# Reading a minibinder's interface with an RNase H domain protein, swap by swap

The target is an RNase H type-1 domain-containing protein from Nitrososphaerota, possibly just one domain of it: MEHDIFFDGNVKEYSWSIKTNDKVADQIREHPPAFRSGGKLDIKNNEESRFVALHVGIYWGLGVNIIKNNDVVNVMCDSKIMFEIMTGAEKIDNDIINDKVYFINQLTNLRKLKLNYQLIESKENIATKHLFGEDDTAGRDSKGYV

The starting design is a 78-residue minibinder: SEAGDREFLRLDDRLFALARELLWVAKTKREQAEVIKKMKETMEQVKEVGRKNPELARMSRLTVKFTEIFIPDWLARQ

Here is the predicted structure of the unmutated complex.
């Protein structure tokens, strides 16, 4: 099966949308306390949050049986620096990001997922509209569904 | 090894199943504590896979750390 995963995040929240054929599964999460308590693990910027969103989004998709082992996942990334990091064209000295890169790559290998990274424009990112902020108008119906 | 990979994935799938129980099935503090106990037992088995399979050591540690960080978040969603 083939899926498109869209994802986004900020220092408070992160979201993903998994599109399989014509069905879309949308989720939004508040970062857990460990990422917001003033410590070493704090999410400090949108890029770190995007890596969390991709990692958790893939895990969630697997956990709810939307994404299965051996599936193809098109990773719809609207951050050029993240796209370059995930495709190996760039390196960064950031422990949070490097742990997430490792975690995602190892998960992909263990579950035999084929990830295809694609660089998209921000206006094409359907996961952005679910983030809380000045544009958030919907309830958080993704609070732990599935 | 393939055997280590299969055992890791079995345990990882079990952690996801337990997280779904915590989110949607366990309604009382007693039921929640029982699910968390099972998650902790499963995390110990993940640690053992990492000890027996050096190529999975880092993944096992990160999986346990991820689970520990997210248990409070899962409880708060009830």
């Amino acid at each position: 099966m083939e899926h498109d995963i869209f994802f986004d995040g900020n220092v408070k929240e992160y979201s993903w949308s998994i599109k399989t054929n014509d069905k879309v599964a949308d989720q939004i999460r508040e970062h857990p306390p460990a990422f917001r308590s003033g410590g070493k693990l704090d999410i400090k910027n949108n890029e770190e949050s995007r890596f969390v969103a991709l990692h958790v989004g893939i895990y969630w998709g697997l956990g709810v049986n939307i994404i299965k082992n051996n599936d193809v996942v098109n990773v719809m990334c609207d951050s050029k620096i993240m796209f370059e990091i995930m495709t190996g064209a760039e390196k960064i000295d950031n422990d949070i990001i490097n742990d997430k890169v490792y975690f995602i790559n190892q998960l992909t290998n263990l579950r035999k997922l084929k990830l295809n990274y694609q660089l998209i424009e921000s206006k094409e990112n359907i996961a952005t509209k679910h983030l809380f902020g000045e544009d958030d108008t919907a309830g958080r119906d993704s609070k732990g569904y599935v | 090894s393939e055997a280590g990979d299969r055992e890791f994935l079995r345990l990882d799938d079990r952690l996801f199943a337990l997280a779904r129980e915590l989110l949607w099935v366990a309604k009382t503090k007693r039921e929640q504590a029982e699910v968390i106990k099972k998650m902790k037992e499963t995390m110990e088995q993940v640690k053992e896979v990492g000890r027996k399979n050096p190529e999975l050591a880092r993944m096992s540690r990160l999986t346990v750390k991820f689970t520990e960080i997210f248990i409070p978040d899962w409880l708060a969603r009830q």

The site is largely helical. One stretch of the target offers H55, V56, Y59 and G63, another runs from D99 through Y102 and F103 to L110 and R111, and the region around P32 adds a further patch. The binder meets these with its first and third helices, mixing hydrophobic contacts with salt bridges.

Every structure and outcome here is computed, and none is measured. Each variant is built from the best design so far, the current lead, and compared with it.

## 1. L9A, R58K, T63D and D73N

The first variant swaps L to A at position 9, R to K at 58, T to D at 63 and D to N at 73. Predicted affinity is much lower, and the model cannot place the binder reliably. Alanine would shrink the contact that binder L9 makes with target L110 and R111. Binder T63 grazes target Y59 and F103, where aspartate would put a charge beside aromatic rings. Either could hurt, but the swaps cannot be separated.

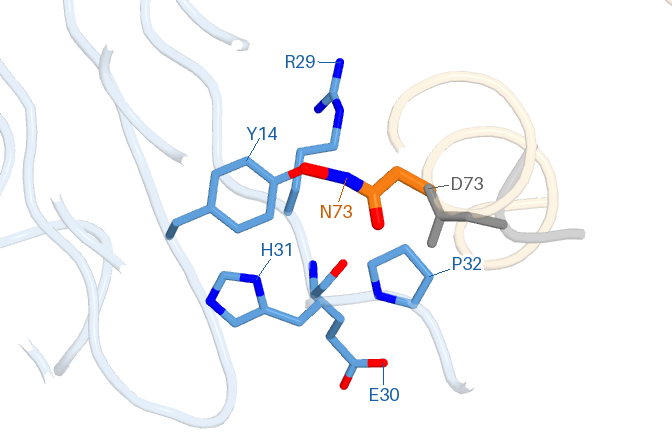
D73N near target R29, E30, H31 and P32, with the old side chain gray, the new one orange and the target's residues blue. Only one of the repeated predictions is pictured each time, with dashes for its possible hydrogen bonds; the text follows the consensus of the predictions, so the two can differ.

## 2. F70I

Changing F to I at position 70 is predicted to be harmful. The phenylalanine rests against target P32, a favorable pairing of aromatic and proline rings, while isoleucine finds no lasting partner. The binder shifts, and its K65, F66 and I69 lose touch with target L41, F103 and A34, respectively. In this design, the ring seems to steady the third helix.

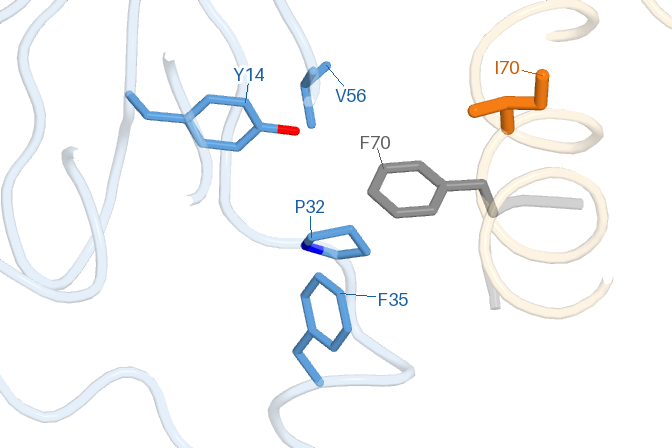
F70I with target Y14, P32, F35 and V56.

## 3. R20L and F70L

Pairing R to L at position 20 with F to L at 70 gives a far poorer predicted binder, with no dependable pose. Binder R20 hydrogen-bonds to the backbone of target G63, which a leucine side chain cannot do. The ring against target P32 goes too, so both helices may lose support.

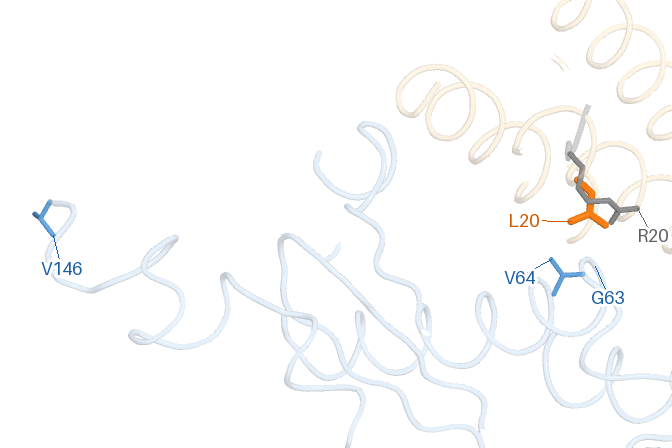
R20L beside target G63, V64 and V146.

## 4. L62N

On its own, L to N at position 62 is predicted to be harmless. Leucine touches target Y102 and F103, and the more polar asparagine keeps only F103. As the pose moves, binder K65 and F66 shed contacts, while binder D73 gains a salt bridge to target R29. These changes may roughly cancel, and the starting design remains the lead.

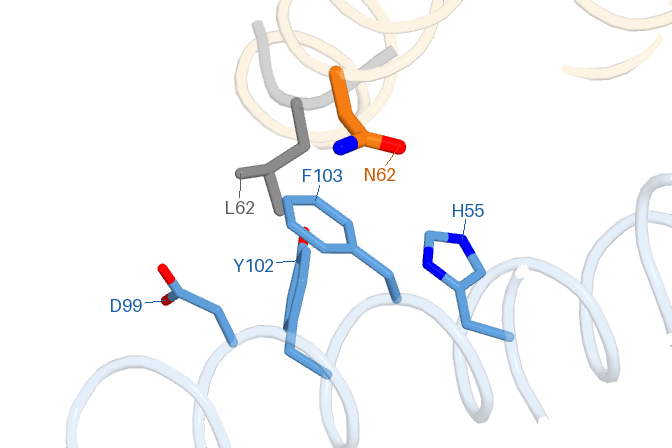
L62N among target H55, D99, Y102 and F103.

## 5. L9Y and L56A

Next come L to Y at position 9 and L to A at 56. Predicted affinity falls sharply, and the binding pose becomes uncertain. Both binder leucines lie against target L110, with L9 also touching R111. Tyrosine may crowd that patch while alanine leaves a gap.

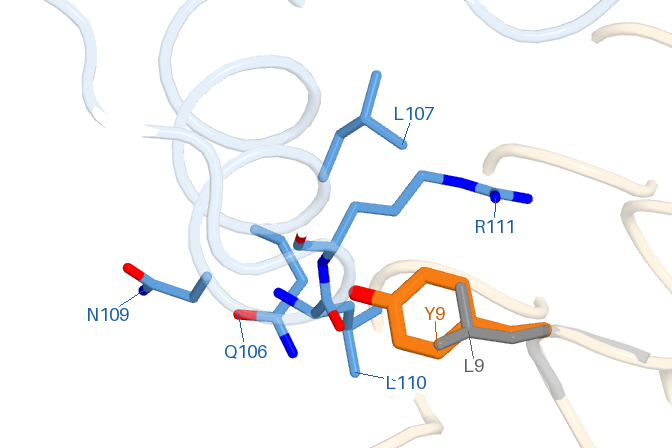
L9Y overlaid on the lead's pose, near target L107, L110 and R111.

## 6. D12K and F70M

Swapping D to K at position 12 and F to M at 70 is predicted to be very harmful. No trustworthy complex emerges. Binder D12 forms a salt bridge with target R111, so lysine would turn attraction into repulsion. Methionine also removes the ring beside target P32, leaving the blame unassigned.

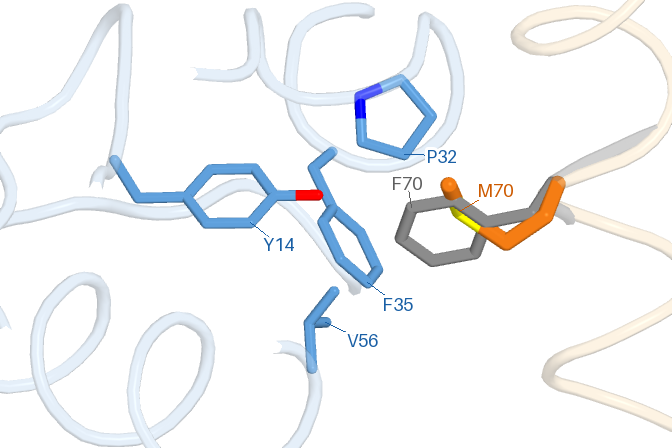
F70M superimposed on the lead's pose, with target P32, F35 and V56.

## 7. D12E

With D to E at position 12, predicted affinity is much higher. Glutamate keeps the salt bridge to target R111, and now also leans against target Y59 and hydrogen-bonds to it. Its extra methylene probably supplies the reach to serve both partners. Some hydrophobic contacts along the binder's third helix are lost or rearranged, apparently at an acceptable cost. This variant becomes the current lead.

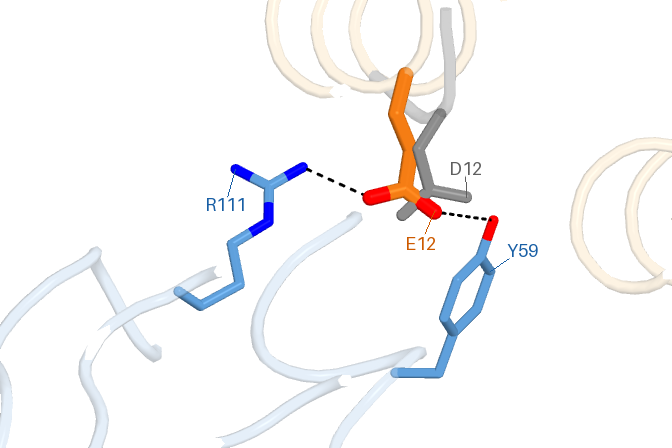
D12E with target Y59 and R111.

## 8. R20H

Replacing R with H at position 20 makes a much poorer predicted binder. In the current lead, the arginine hydrogen-bonds to the backbone of target G63 and lies along V64. Histidine does neither, merely brushing target G144 as the binder shifts. This isolated swap suggests that arginine's long reach and hydrogen-bonding tip matter here.

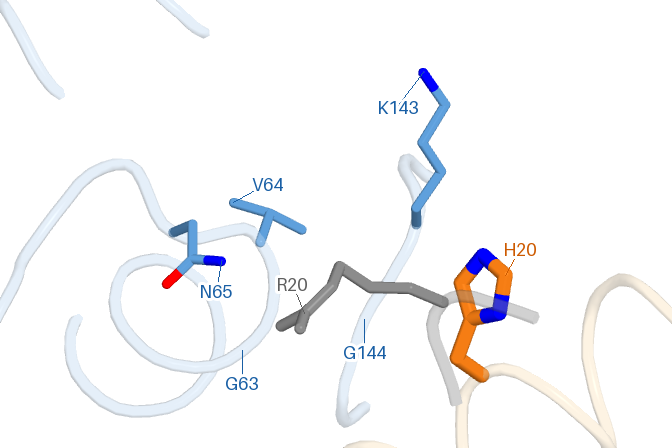
R20H near target G63, V64, N65 and G144.

## 9. R20K, R58M, K65W and R77P

This variant combines R to K at position 20, R to M at 58, K to W at 65 and R to P at 77. Predicted affinity is far lower. Binder K20 still touches target V64 but lacks the bond to G63, and M58 gives up the salt bridge to target D99 and the contact with Y102. Proline may also disturb the helix. In the altered pose, binder W65 reaches target F35 and L41, which evidently does not compensate.

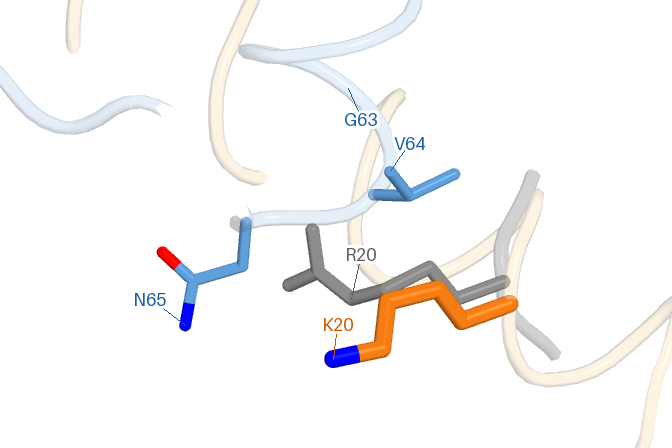
R20K beside target G63, V64 and N65.

## 10. D13V, F16I, R58H and L62F

Here the swaps are D to V at position 13, F to I at 16, R to H at 58 and L to F at 62. Together they are predicted to be strongly harmful, leaving the pose unresolved. Binder D13 and R58 supply salt bridges to target R111 and D99, which the replacements are poorly equipped to keep. Isoleucine also removes the broad ring covering target Y59, L62 and G63. No single cause can be picked out.

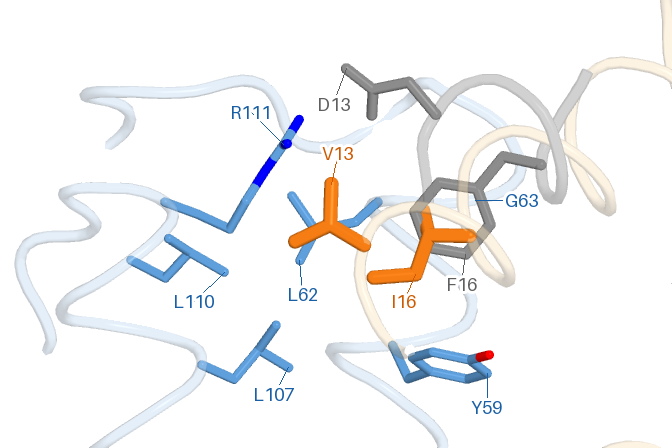
F16I and D13V with target Y59, L62, G63 and R111.

## 11. E12A and F16S

Predicted affinity drops steeply with E to A at position 12 and F to S at 16. The model finds no convincing placement. Both original side chains touch target Y59, and E12 also pairs with R111. Their small replacements would likely leave the tyrosine uncovered and remove that salt bridge.

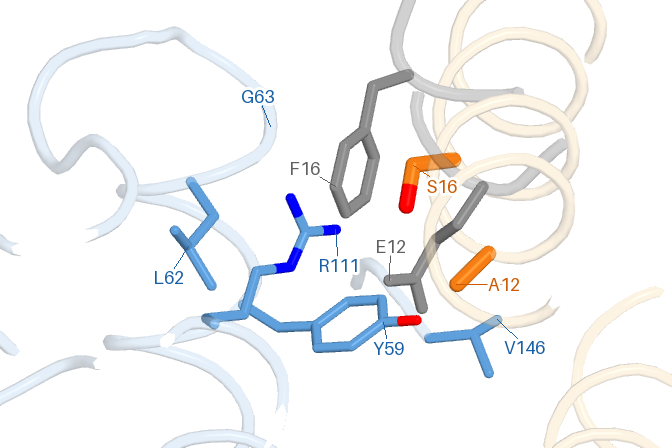
F16S and E12A with target Y59, L62, G63 and R111.

## 12. D5N and T67W

Combining D to N at position 5 with T to W at 67 is predicted to be helpful. Binder N5 touches target L110 just as aspartate does. Threonine has no consistent partner, whereas the much larger W67 lies against target Y59 and hydrogen-bonds to it. Binder W24 also gains target V64, and M59 recovers L107. The added aromatic contact is a plausible explanation, though neither swap is tested alone. Both are carried forward.

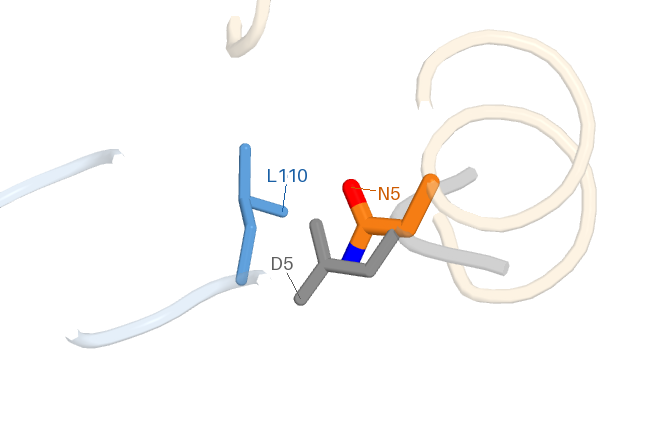
D5N beside target L110.

## 13. L9H and F16R

The variant with L to H at position 9 and F to R at 16 is a far poorer predicted binder. Its position on the target is unclear. Histidine brings polarity to the contact with target L110, and arginine puts a positive charge where a ring covers target Y59, L62 and G63. Both patches probably prefer the original hydrophobic partners.

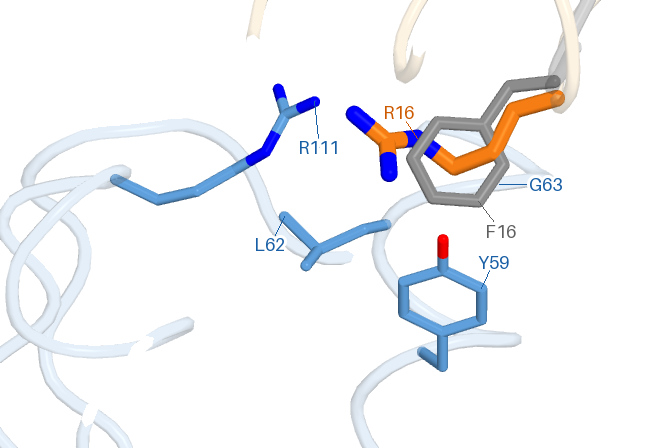
F16R laid onto the lead's pose, with target Y59, L62, G63 and R111.

## 14. G4A, K65Q, F66Y and F70I

This set is G to A at position 4, K to Q at 65, F to Y at 66 and F to I at 70. Predicted affinity is higher, and all four swaps enter the lead. The contacts do not explain the gain. Binder Y66 touches target H55 and Y59 as phenylalanine does, the other three positions have no stable partner before or after, and binder W67 loses its hydrogen bond to Y59.

F70I is the swap predicted to be harmful in variant 2. By now, however, binder F70 has already left target P32, which may be why its ring can go.

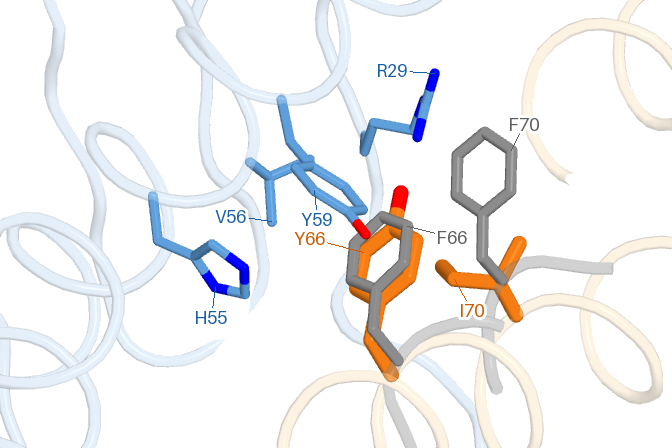
F66Y and F70I with target R29, H55, V56 and Y59.

## 15. E12F, D13W, Y66W and D73M

Changing E to F at position 12, D to W at 13, Y to W at 66 and D to M at 73 is predicted to be very harmful. The new side chains find plenty of surface: binder F12 touches target Y59, F103 and L107, while W66 moves from target H55 and Y59 to L41, V56 and V146. But the salt bridges to target R111 vanish, as do the hydrogen bonds from binder E12 and R20. Hydrophobic bulk appears to be a poor substitute for these polar links.

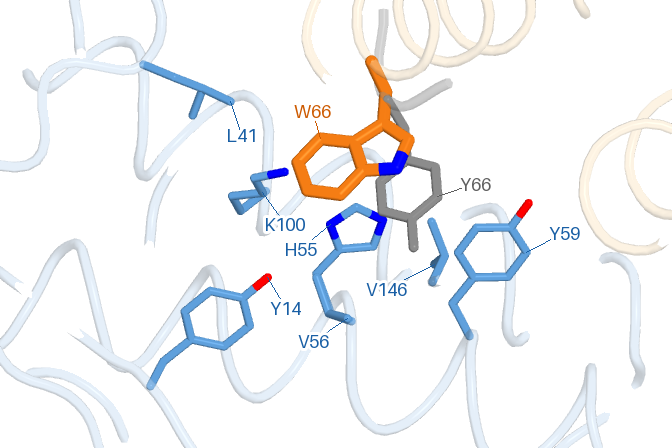
Y66W among target L41, H55, V56, Y59 and V146.

## 16. E55K

Swapping E to K at position 55 leaves predicted affinity about the same. Either side chain only skims target Y102 and Q106, so this peripheral position seems indifferent to the sign of its charge. The current lead stays.

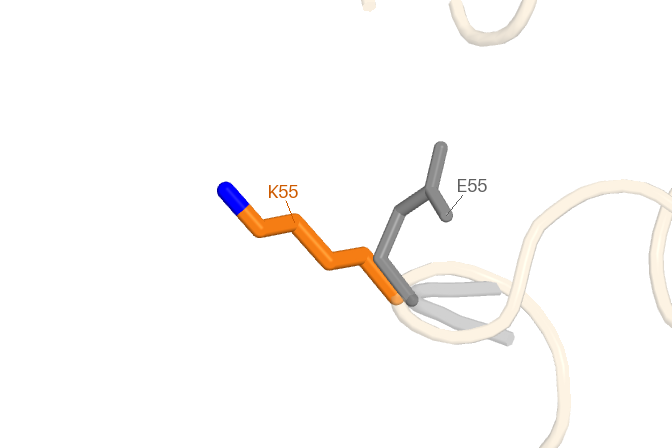
E55K, with no target residue close enough to be drawn.

## 17. L62K and W67R

With L to K at position 62 and W to R at 67, the result is a poorer predicted binder. Binder K62 keeps target F103 and gains H55, but loses D99 and Y102 and sits near the like charge of target K100. Binder R67 drops the contact with target Y59, and the shifted third helix lets go of P32. Since asparagine is tolerated at 62 in variant 4, repulsion or the missing tryptophan seems a likelier cause than the loss of leucine itself.

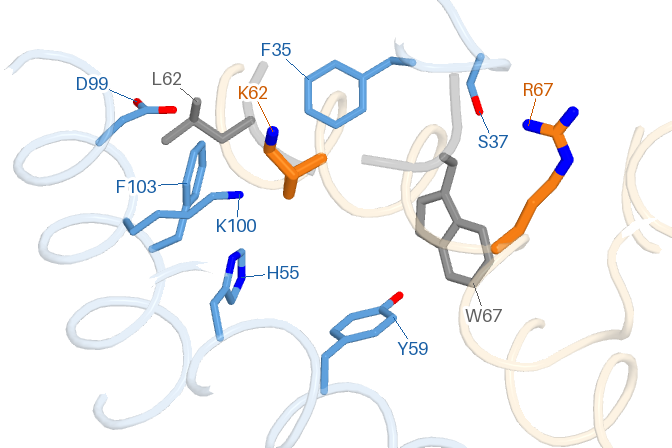
L62K and W67R with target H55, Y59, D99, K100 and F103.

## 18. N5D and R77L

Taking N back to D at position 5, along with R to L at 77, is predicted to be harmless. Position 5 keeps its contact with target L110. Binder R77 forms a salt bridge with target E30 but also sits near R36, so leucine removes an attraction and a repulsion that may balance. Binder W74 picks up target Y145. Neither swap is kept.

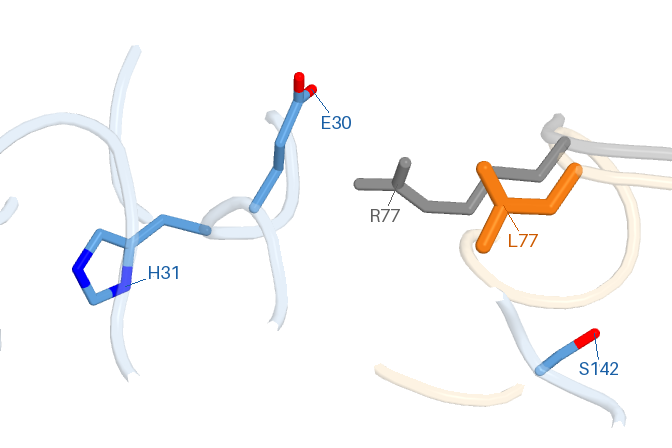
R77L near target E30, H31 and S142.

## What this target wants

The best design overall is variant 14: SEAANREFLRLEDRLFALARELLWVAKTKREQAEVIKKMKETMEQVKEVGRKNPELARMSRLTVQYWEIIIPDWLARQ

It carries G4A, D5N, E12, K65Q, F66Y, T67W and F70I, with E12 coming from the D12E swap. It is a far better predicted binder than the start, and its interface is modelled with confidence.

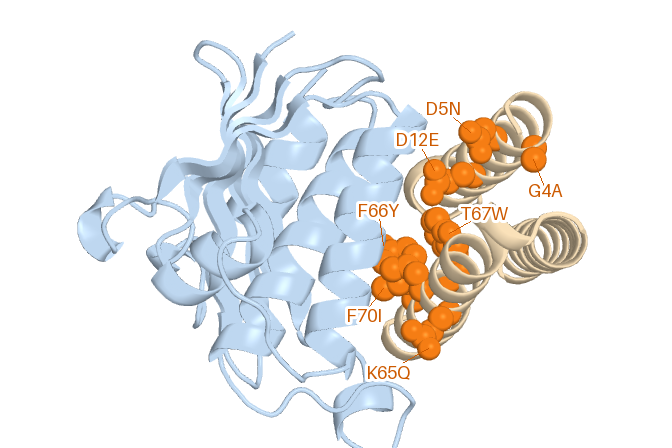
The final complex, with the target pale blue, the binder pale orange and side chains that differ from the start as orange spheres.

The predictions most clearly favor two long, charged side chains on the binder's first helix, each supported by a single swap. Glutamate at position 12 links target Y59 and R111, and arginine at 20 reaches the backbone of target G63. Binder D13 and R58 add salt bridges to target R111 and D99, though they are only tested in combinations.

Around these links, the favored designs set aromatic rings at binder positions 16, 66 and 67 against target Y59. They cover target L110 with binder F8, L9, L56 and M59, the last also reaching F103 and L107. The case for these comes from contacts and grouped swaps. Binder positions 5, 55 and 77 look more forgiving, 62 accepts asparagine, and 70 seems to need its ring only while it touches target P32.

The predictions argue against shortening binder R20, trading the acids at 12 and 13 for hydrophobic bulk, stripping the cover from target Y59 or L110, and placing positive charge near target R111 or K100.